Recognition of a DUF2132 domain-containing protein by a nanobody

A binder approaching this DUF2132 domain-containing protein from Pseudomonadota meets a chemically mixed site of helices and loops. Aromatic and aliphatic side chains, which favor burial, lie among arginines and glutamines, which need water or a polar partner. The problem is to cover the first group without stranding the second.

The target sequence is: MSAPQPKNPTHGVTLEQMLNQLVGHYGWPELGRRIQIRCFNHDPSVKSSLAFLRRTPWARQQVEDLFVALKTRPQTPAGSGVDSRPRLFAKKSS

The starting binder, a 113-residue nanobody, is: DVQLVESGGGLVQPGGSLRLSCAASESIAGIQYLAWYRQGPGEQRELVAVIDDVLKTYYADSVKGRFTISRDNAKNMVYLLMSNLRPEDTAVYYCNRGEWEPWGQGTQVTVSS

Folding the sequences together gives this model.
């Protein structure tokens, strides 16, 4: 079960490293949709976002929670499931 | 641009209660984070509470257990219920969506005997 979240992947990981990995995985548009803060949605950059997150504990918590969710999942959310499954019927219309 | 207008402030005795209201000019149903801030005399503006679109909350340590943030998406309202008020809670209180919008006029809360 996922009960031991406190010993999670954030140990030893800087905020910058977490943000870089989240941006690399989601891209800015999807990251900004999942965590709707200004710095992710208006002229986003790692530099400007770090400045805001370092002074904004509640927002930093959202980033950390999303990072933990990403690192504790067995597989990526999009696309991978579709492409990694055998196409028994071949035609996925979407 | 969402306009957020604060109201409900006033003079209250220590230990008293007060409910602040924040009226939004547009639907808040699609706004993930709504928050209350305050600025005391000679102080910088500080976060008080945040509520997200699934009603998860965050509170500053100084108000935890005494203040309750809530939102009513049907009425486009955000509320702050303040209980067990202390003189240090004296401030102008502001509502915002995580510092996205320009700050409004705020509503003054004064806690004194």
């Amino acid at each position: 079960m996922s009960a031991p979240q406190p010993k999670n992947p954030t140990h030893g990981v800087t905020l910058e490293q977490m943000l870089n990995q989240l941006v690399g995985h989601y891209g800015w548009p999807e990251l900004g949709r999942r965590i709707q803060i200004r710095c992710f949605n208006h002229d986003p950059s790692v530099k400007s976002s770090l400045a805001f997150l370092r002074r904004t504990p509640w927002a930093r918590q959202q980033v950390e929670d999303l990072f933990v969710a990403l690192k504790t999942r067995p597989q990526t959310p999009a696309g991978s499931g579709v492409d990694s499954r055998p196409r028994l019927f071949a035609k996925k219309s979407s | 641009d969402v306009q957020l207008v604060e109201s409900g402030g006033g003079l209250v005795q220590p230990g008293g209660s007060l409910r602040l209201s924040c009226a939004a000019s547009e639907s808040i149903a699609g706004i993930q984070y709504l928050a209350w801030y305050r600025q005391g005399p000679g102080e910088q503006r500080e976060l008080v509470a945040v509520i997200d679109d699934v009603l998860k909350t965050y509170y500053a340590d100084s108000v935890k257990g005494r203040f309750t943030i809530s939102r009513d998406n049907a009425k486009n309202m955000v509320y702050l219920l303040m209980s067990n008020l202390r003189p240090e809670d004296t401030a102008v209180y502001y509502c915002n969506r995580g510092e996205w919008e320009p700050w409004g006029q705020g509503t003054q809360v004064t806690v004194s005997s």

All structures and outcomes here are computed, and no experiment backs them. Numbering runs sequentially along each chain and follows no antibody scheme. Every replacement is in the binder, and each variant is made from and compared with the template, the best design so far.

The first variant combines Y33P, V50A and W100D. In CDR1, Y33 lies against target I35, Q36, I37 and W58 and hydrogen-bonds to Q62. V50 in CDR2 touches target W58, and W100 in CDR3 covers target I37, R38, N41 and H42. The predicted effect is a large drop in affinity. No reliable complex emerges, perhaps because so much nonpolar surface disappears at once.

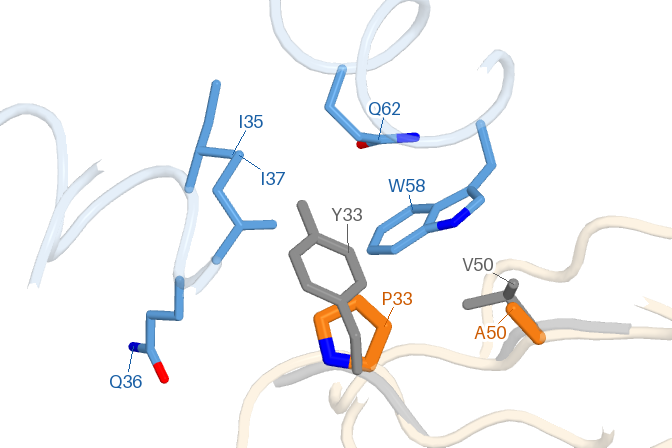
Y33P and V50A near target I35, Q36, I37, W58 and Q62, with old side chains gray, new ones orange and target residues blue. In every panel, a dashed line is a polar contact in that particular model; the text follows the consensus of the predictions, so the two can differ.

E101Q neutralizes a CDR3 glutamate that has no steady partner on the target. Following this replacement, the modelled complex is much less stable. The binder's placement becomes uncertain, which the contacts do not explain.

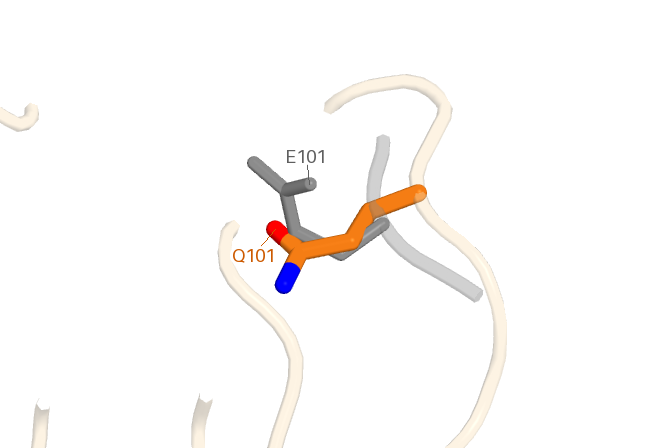
E101Q, with no target residue close enough to draw.

G30R, V50A and Y58R alter a CDR1 glycine that grazes target Q36 and two CDR2 residues resting on target W58. Here predicted binding falls steeply, and no credible pose remains. Stripping cover from the tryptophan may contribute, as may adding positive charge against an arginine-rich site.

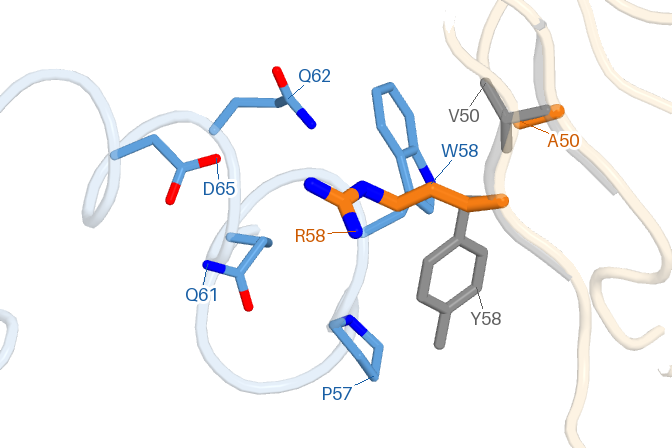
Y58R and V50A near target P57, W58, Q61, Q62 and D65.

Y33W enlarges the ring that sits between target I35, I37 and W58 and hydrogen-bonds to Q62. By prediction, it seems to hurt binding badly. No dependable arrangement is found, possibly because the indole is too broad and cannot reproduce the hydroxyl's bond.

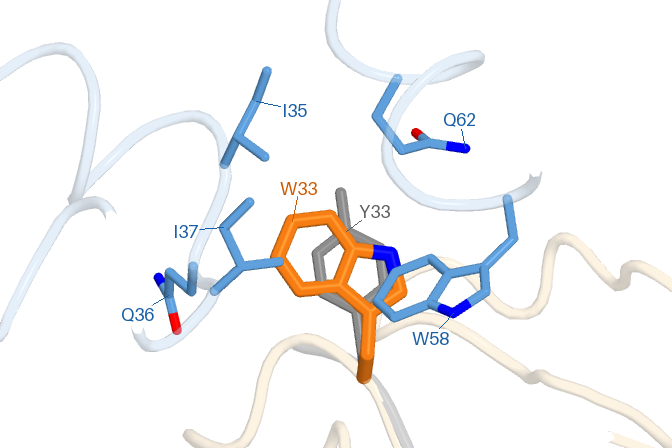
Y33W among target I35, Q36, I37, W58 and Q62.

Y33F, V50T and Y58Q change three residues that border target W58, with Y33 also bonding to Q62. The combination severely compromises predicted affinity, leaving the pose unresolved. Both the missing hydroxyl and the more polar surroundings of the tryptophan are plausible causes.

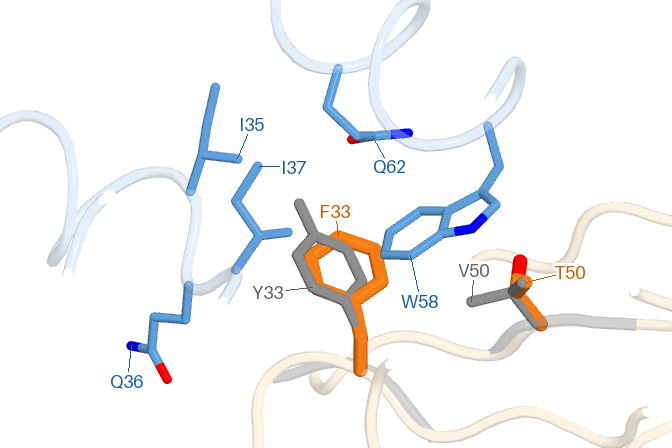
Y33F and V50T beside target I35, I37, W58 and Q62.

D52S removes the charge from a CDR2 residue with no lasting target contact. Once it is in the sequence, affinity is expected to be much higher, and this variant becomes the template. S52 has no steady partner either, but binder Q32 gains a backbone hydrogen bond to target Q36. The benefit appears indirect, perhaps because removing a carboxylate lets the neighboring loops settle.

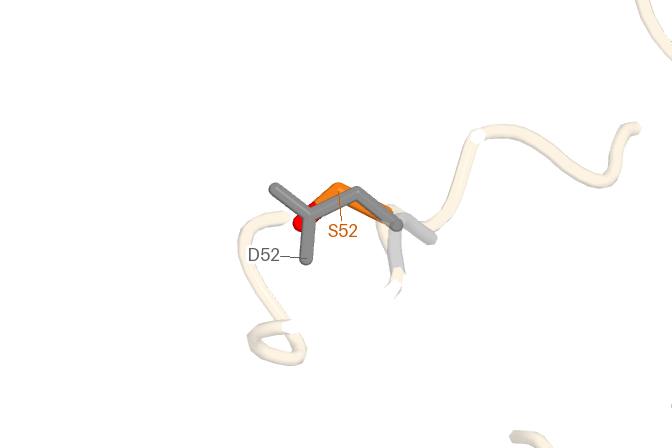
D52S, with no target residue within drawing range.

G30E, V50N and E99Q replace the glycine near target Q36, the valine on target W58 and a CDR3 glutamate that forms a salt bridge with target R55. Together they lower predicted affinity sharply, and the binder finds no trustworthy position. Glutamine cannot preserve the ion pair, although its share of the loss is unknown.

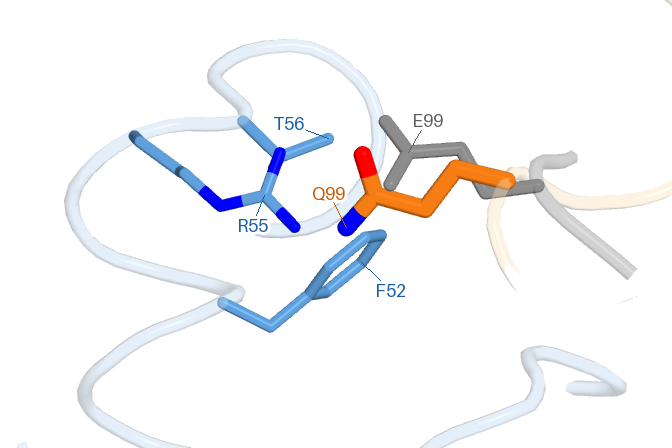
E99Q near target F52, R55 and T56.

Q32D, Y33K and E99L come next. Q32 hydrogen-bonds to the target backbone at R34 and Q36, Y33 reaches target W58 and Q62, and E99 pairs with target R55. After these replacements, the computed complex is far less stable and has no defined pose. Aspartate lacks the donor amide, lysine the ring and leucine the charge, and any of these could matter.

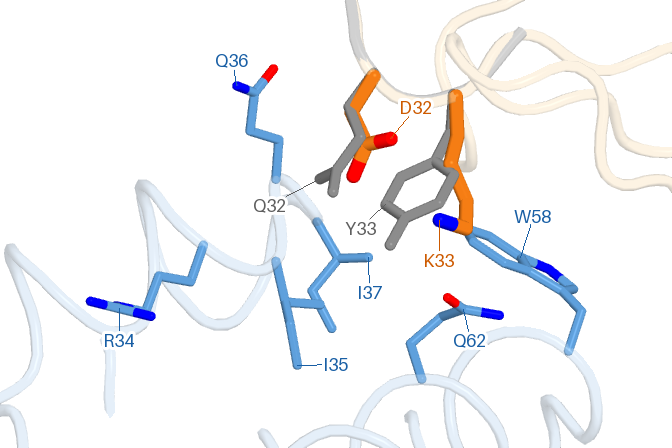
Y33K and Q32D near target R34, Q36, I37, W58 and Q62.

G30K, Y58F and W100H affect a glancing contact with target Q36, a ring on target W58 and the indole spanning target I37, R38 and N41. Here modelled binding drops greatly, with no convincing complex. Histidine offers less surface than tryptophan, but that change is not isolated.

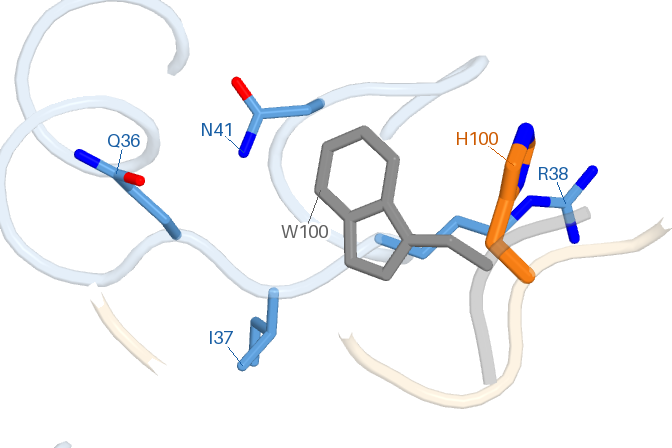
W100H beside target Q36, I37, R38 and N41.

V50I, K56R and R97L alter the valine against target W58, a CDR2 lysine paired with target D65 and a CDR3 arginine that skims target Q36. The set seems very damaging to predicted binding, and no pose can be trusted. The first two replacements are conservative, yet the contacts cannot show which of the three is responsible.

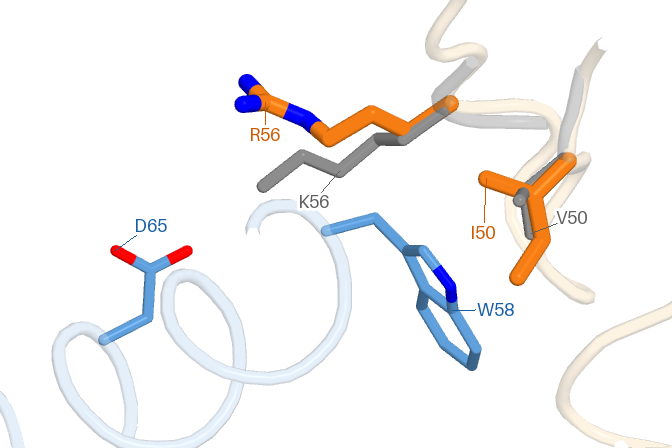
K56R and V50I near target W58 and D65.

I31Y, Y33H and Y58F replace a CDR1 isoleucine at the edge of target Q36 and both tyrosines flanking target W58. These replacements compromise computed affinity, though less drastically. H33 keeps a hydrogen bond to target Q62 and adds one to the Q36 backbone, but leaves I35 and I37. Y31 stays peripheral, F58 touches target P57 and W58, and framework L47 loses target W58. The new polar contact may not repay the lost nonpolar ones.

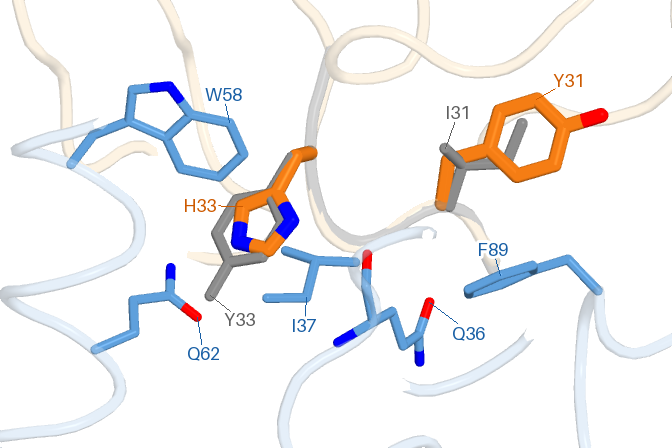
Y33H and I31Y with target Q36, I37, W58, Q62 and F89.

A29V, G98I and E101Q change a CDR1 alanine with no steady contact and two CDR3 residues that merely brush target W58 and R38, respectively. With these in place, affinity is predicted to be higher, and the variant becomes the template. I98 nestles against target I37, F52 and W58, and its backbone hydrogen-bonds to that of R38. Q101 rests on target R38, while V29 remains unengaged. Binder E99 and W100 gain contact with target F52 and Q36, respectively, although Y33 loses some packing and K56 its salt bridge. Filling a hydrophobic hollow is the likeliest benefit, but credit cannot be assigned. E101Q, harmful alone earlier, is evidently tolerated in this setting.

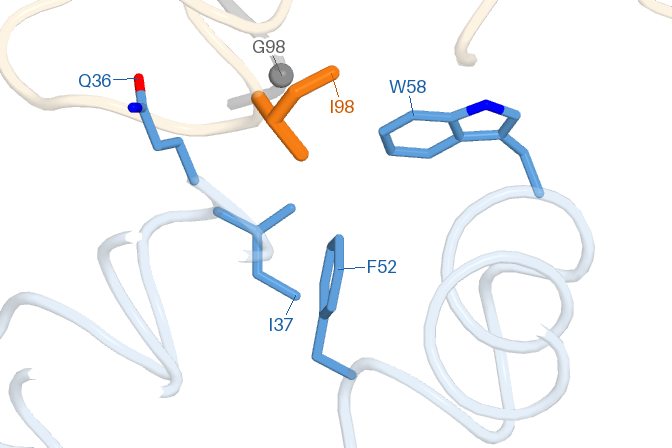
G98I among target Q36, I37, F52 and W58.

Y33I, Y58F and R97K modify the tyrosine bonded to target Q62, the other tyrosine on target W58 and the arginine near target Q36. The result is a steep reduction in predicted affinity, without a dependable pose. Isoleucine supplies neither ring nor hydroxyl, which may account for part of it.

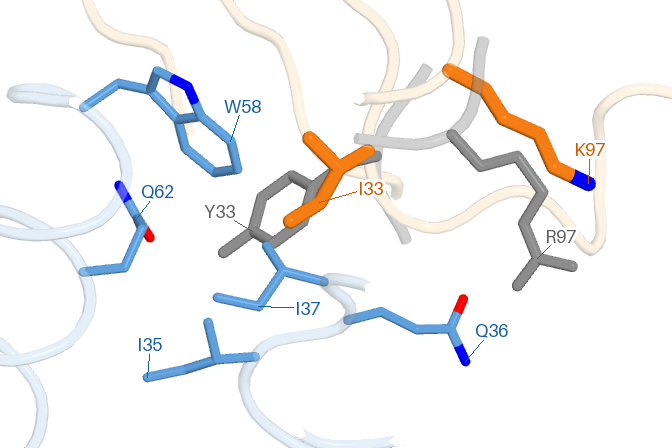
Y33I and R97K near target I35, Q36, I37, W58 and Q62.

Y33F alone removes the hydroxyl from the ring that touches target I35, Q36 and W58 and bonds to Q62. Following this change, the modelled complex is less stable. F33 contacts target Q36, I37, W58 and Q62, but the hydrogen bond is gone. Binder R97 gains a bond to target Q36, while E99 loses its bridge to R55 and Q101 leaves R38. The hydroxyl probably helps hold the interface in register.

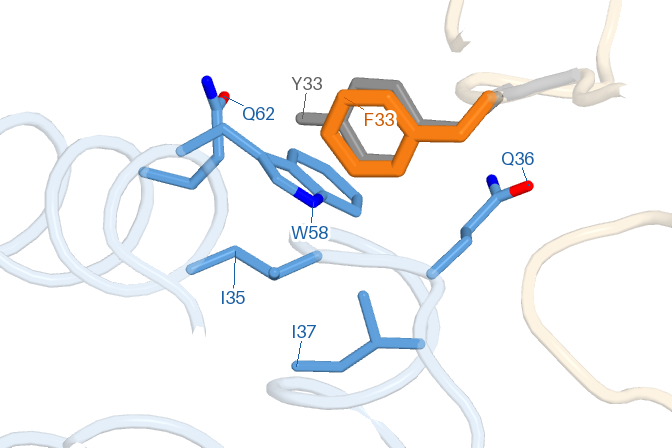
Y33F among target I35, Q36, I37, W58 and Q62.

Y58W, R97Y and E99Q replace the CDR2 ring on target W58, the arginine skirting target Q36 and the glutamate that touches target R38 and F52 and pairs with R55. Here expected binding declines sharply, and the pose is undetermined. Added bulk and the missing charge are both candidates.

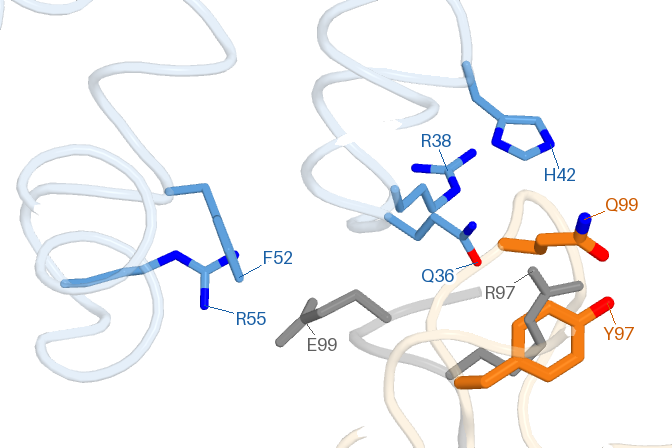
E99Q and R97Y near target Q36, R38, H42, F52 and R55.

I98D puts a carboxylate where isoleucine meets target I37, F52 and W58. In the prediction, it appears to hurt binding greatly. The binder shifts, and D98 forms a salt bridge with target R55. Binder E99 loses both R55 and F52, and Y33 leaves target I35. The charge apparently avoids the hydrophobic hollow and only displaces an existing ion pair.

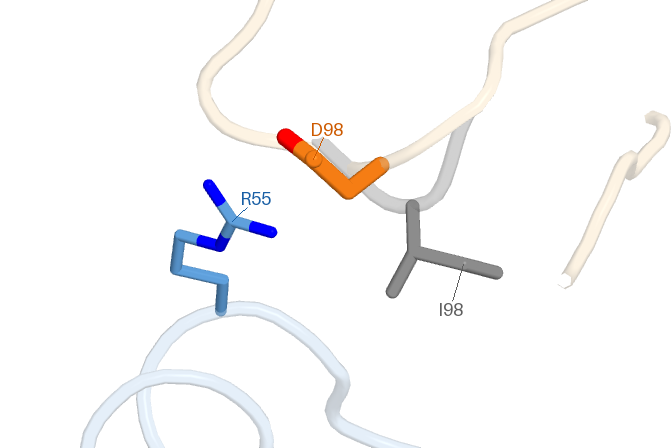
I98D with target R55.

I98Y offers the same hollow, lined by target I37, F52 and W58, a phenol in place of isoleucine. The replacement heavily compromises predicted affinity. No reliable pose results, suggesting that the ring is too large or its hydroxyl poorly accommodated.

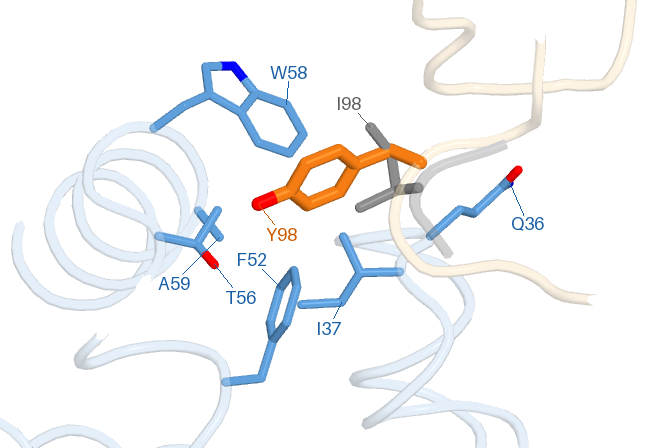
I98Y near target Q36, I37, F52, T56, W58 and A59.

I98F exchanges the isoleucine against target I37, F52 and W58 for a purely nonpolar ring. Once it is present, computed affinity is much lower. F98 touches the same residues but loses the backbone bond to target R38. Binder Q32 gives up a backbone bond to target Q36 and E99 its bridge to R55, despite gains that include an E99 bond to the R38 backbone and the restored pairing of K56 with target D65. The ring probably pushes its neighbors out of alignment, so shape seems to matter alongside hydrophobicity.

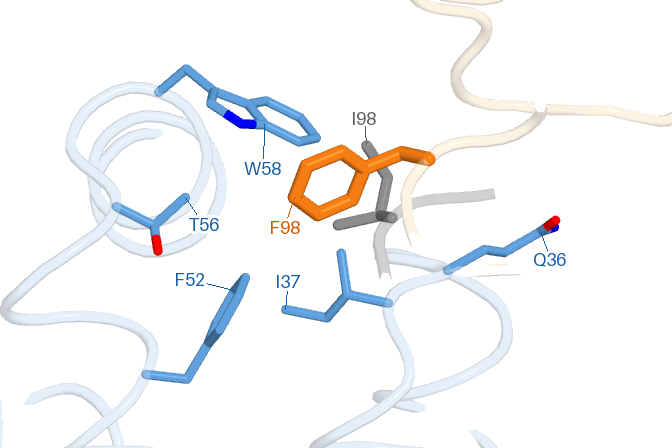
I98F among target Q36, I37, F52, T56 and W58.

The best design carries A29V, D52S, G98I and E101Q, and is predicted to bind far better than the start, with a confidently modelled interface: DVQLVESGGGLVQPGGSLRLSCAASESIVGIQYLAWYRQGPGEQRELVAVISDVLKTYYADSVKGRFTISRDNAKNMVYLLMSNLRPEDTAVYYCNRIEWQPWGQGTQVTVSS

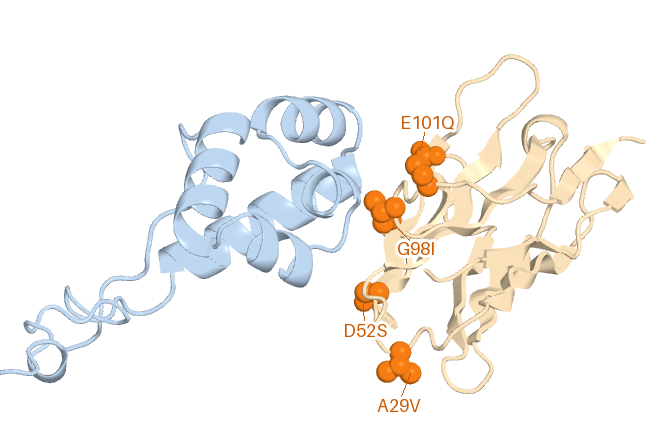
The final complex, with the target pale blue, the binder pale orange and side chains that differ from the start as orange spheres.

The predictions favor a binder that surrounds target W58 with Y33, L47, V50, Y58 and I98. Position 98 is best served by a branched aliphatic side chain that also reaches target I37 and F52, and position 33 by tyrosine, whose hydroxyl meets target Q62. Around this core, the favored design uses the Q32 amide for the target backbone at R34 and Q36, the E99 carboxylate for target R55, and the W100 indole for the stretch from target Q36 to H42. These three positions, like 50 and 58, change only in combinations, so their individual requirements are less certain. Serine is preferred to aspartate at binder position 52, although it makes no steady contact. The predictions argue against charged or aromatic side chains at 98, against enlarging Y33 or removing its hydroxyl, and against thinning the cover on target W58.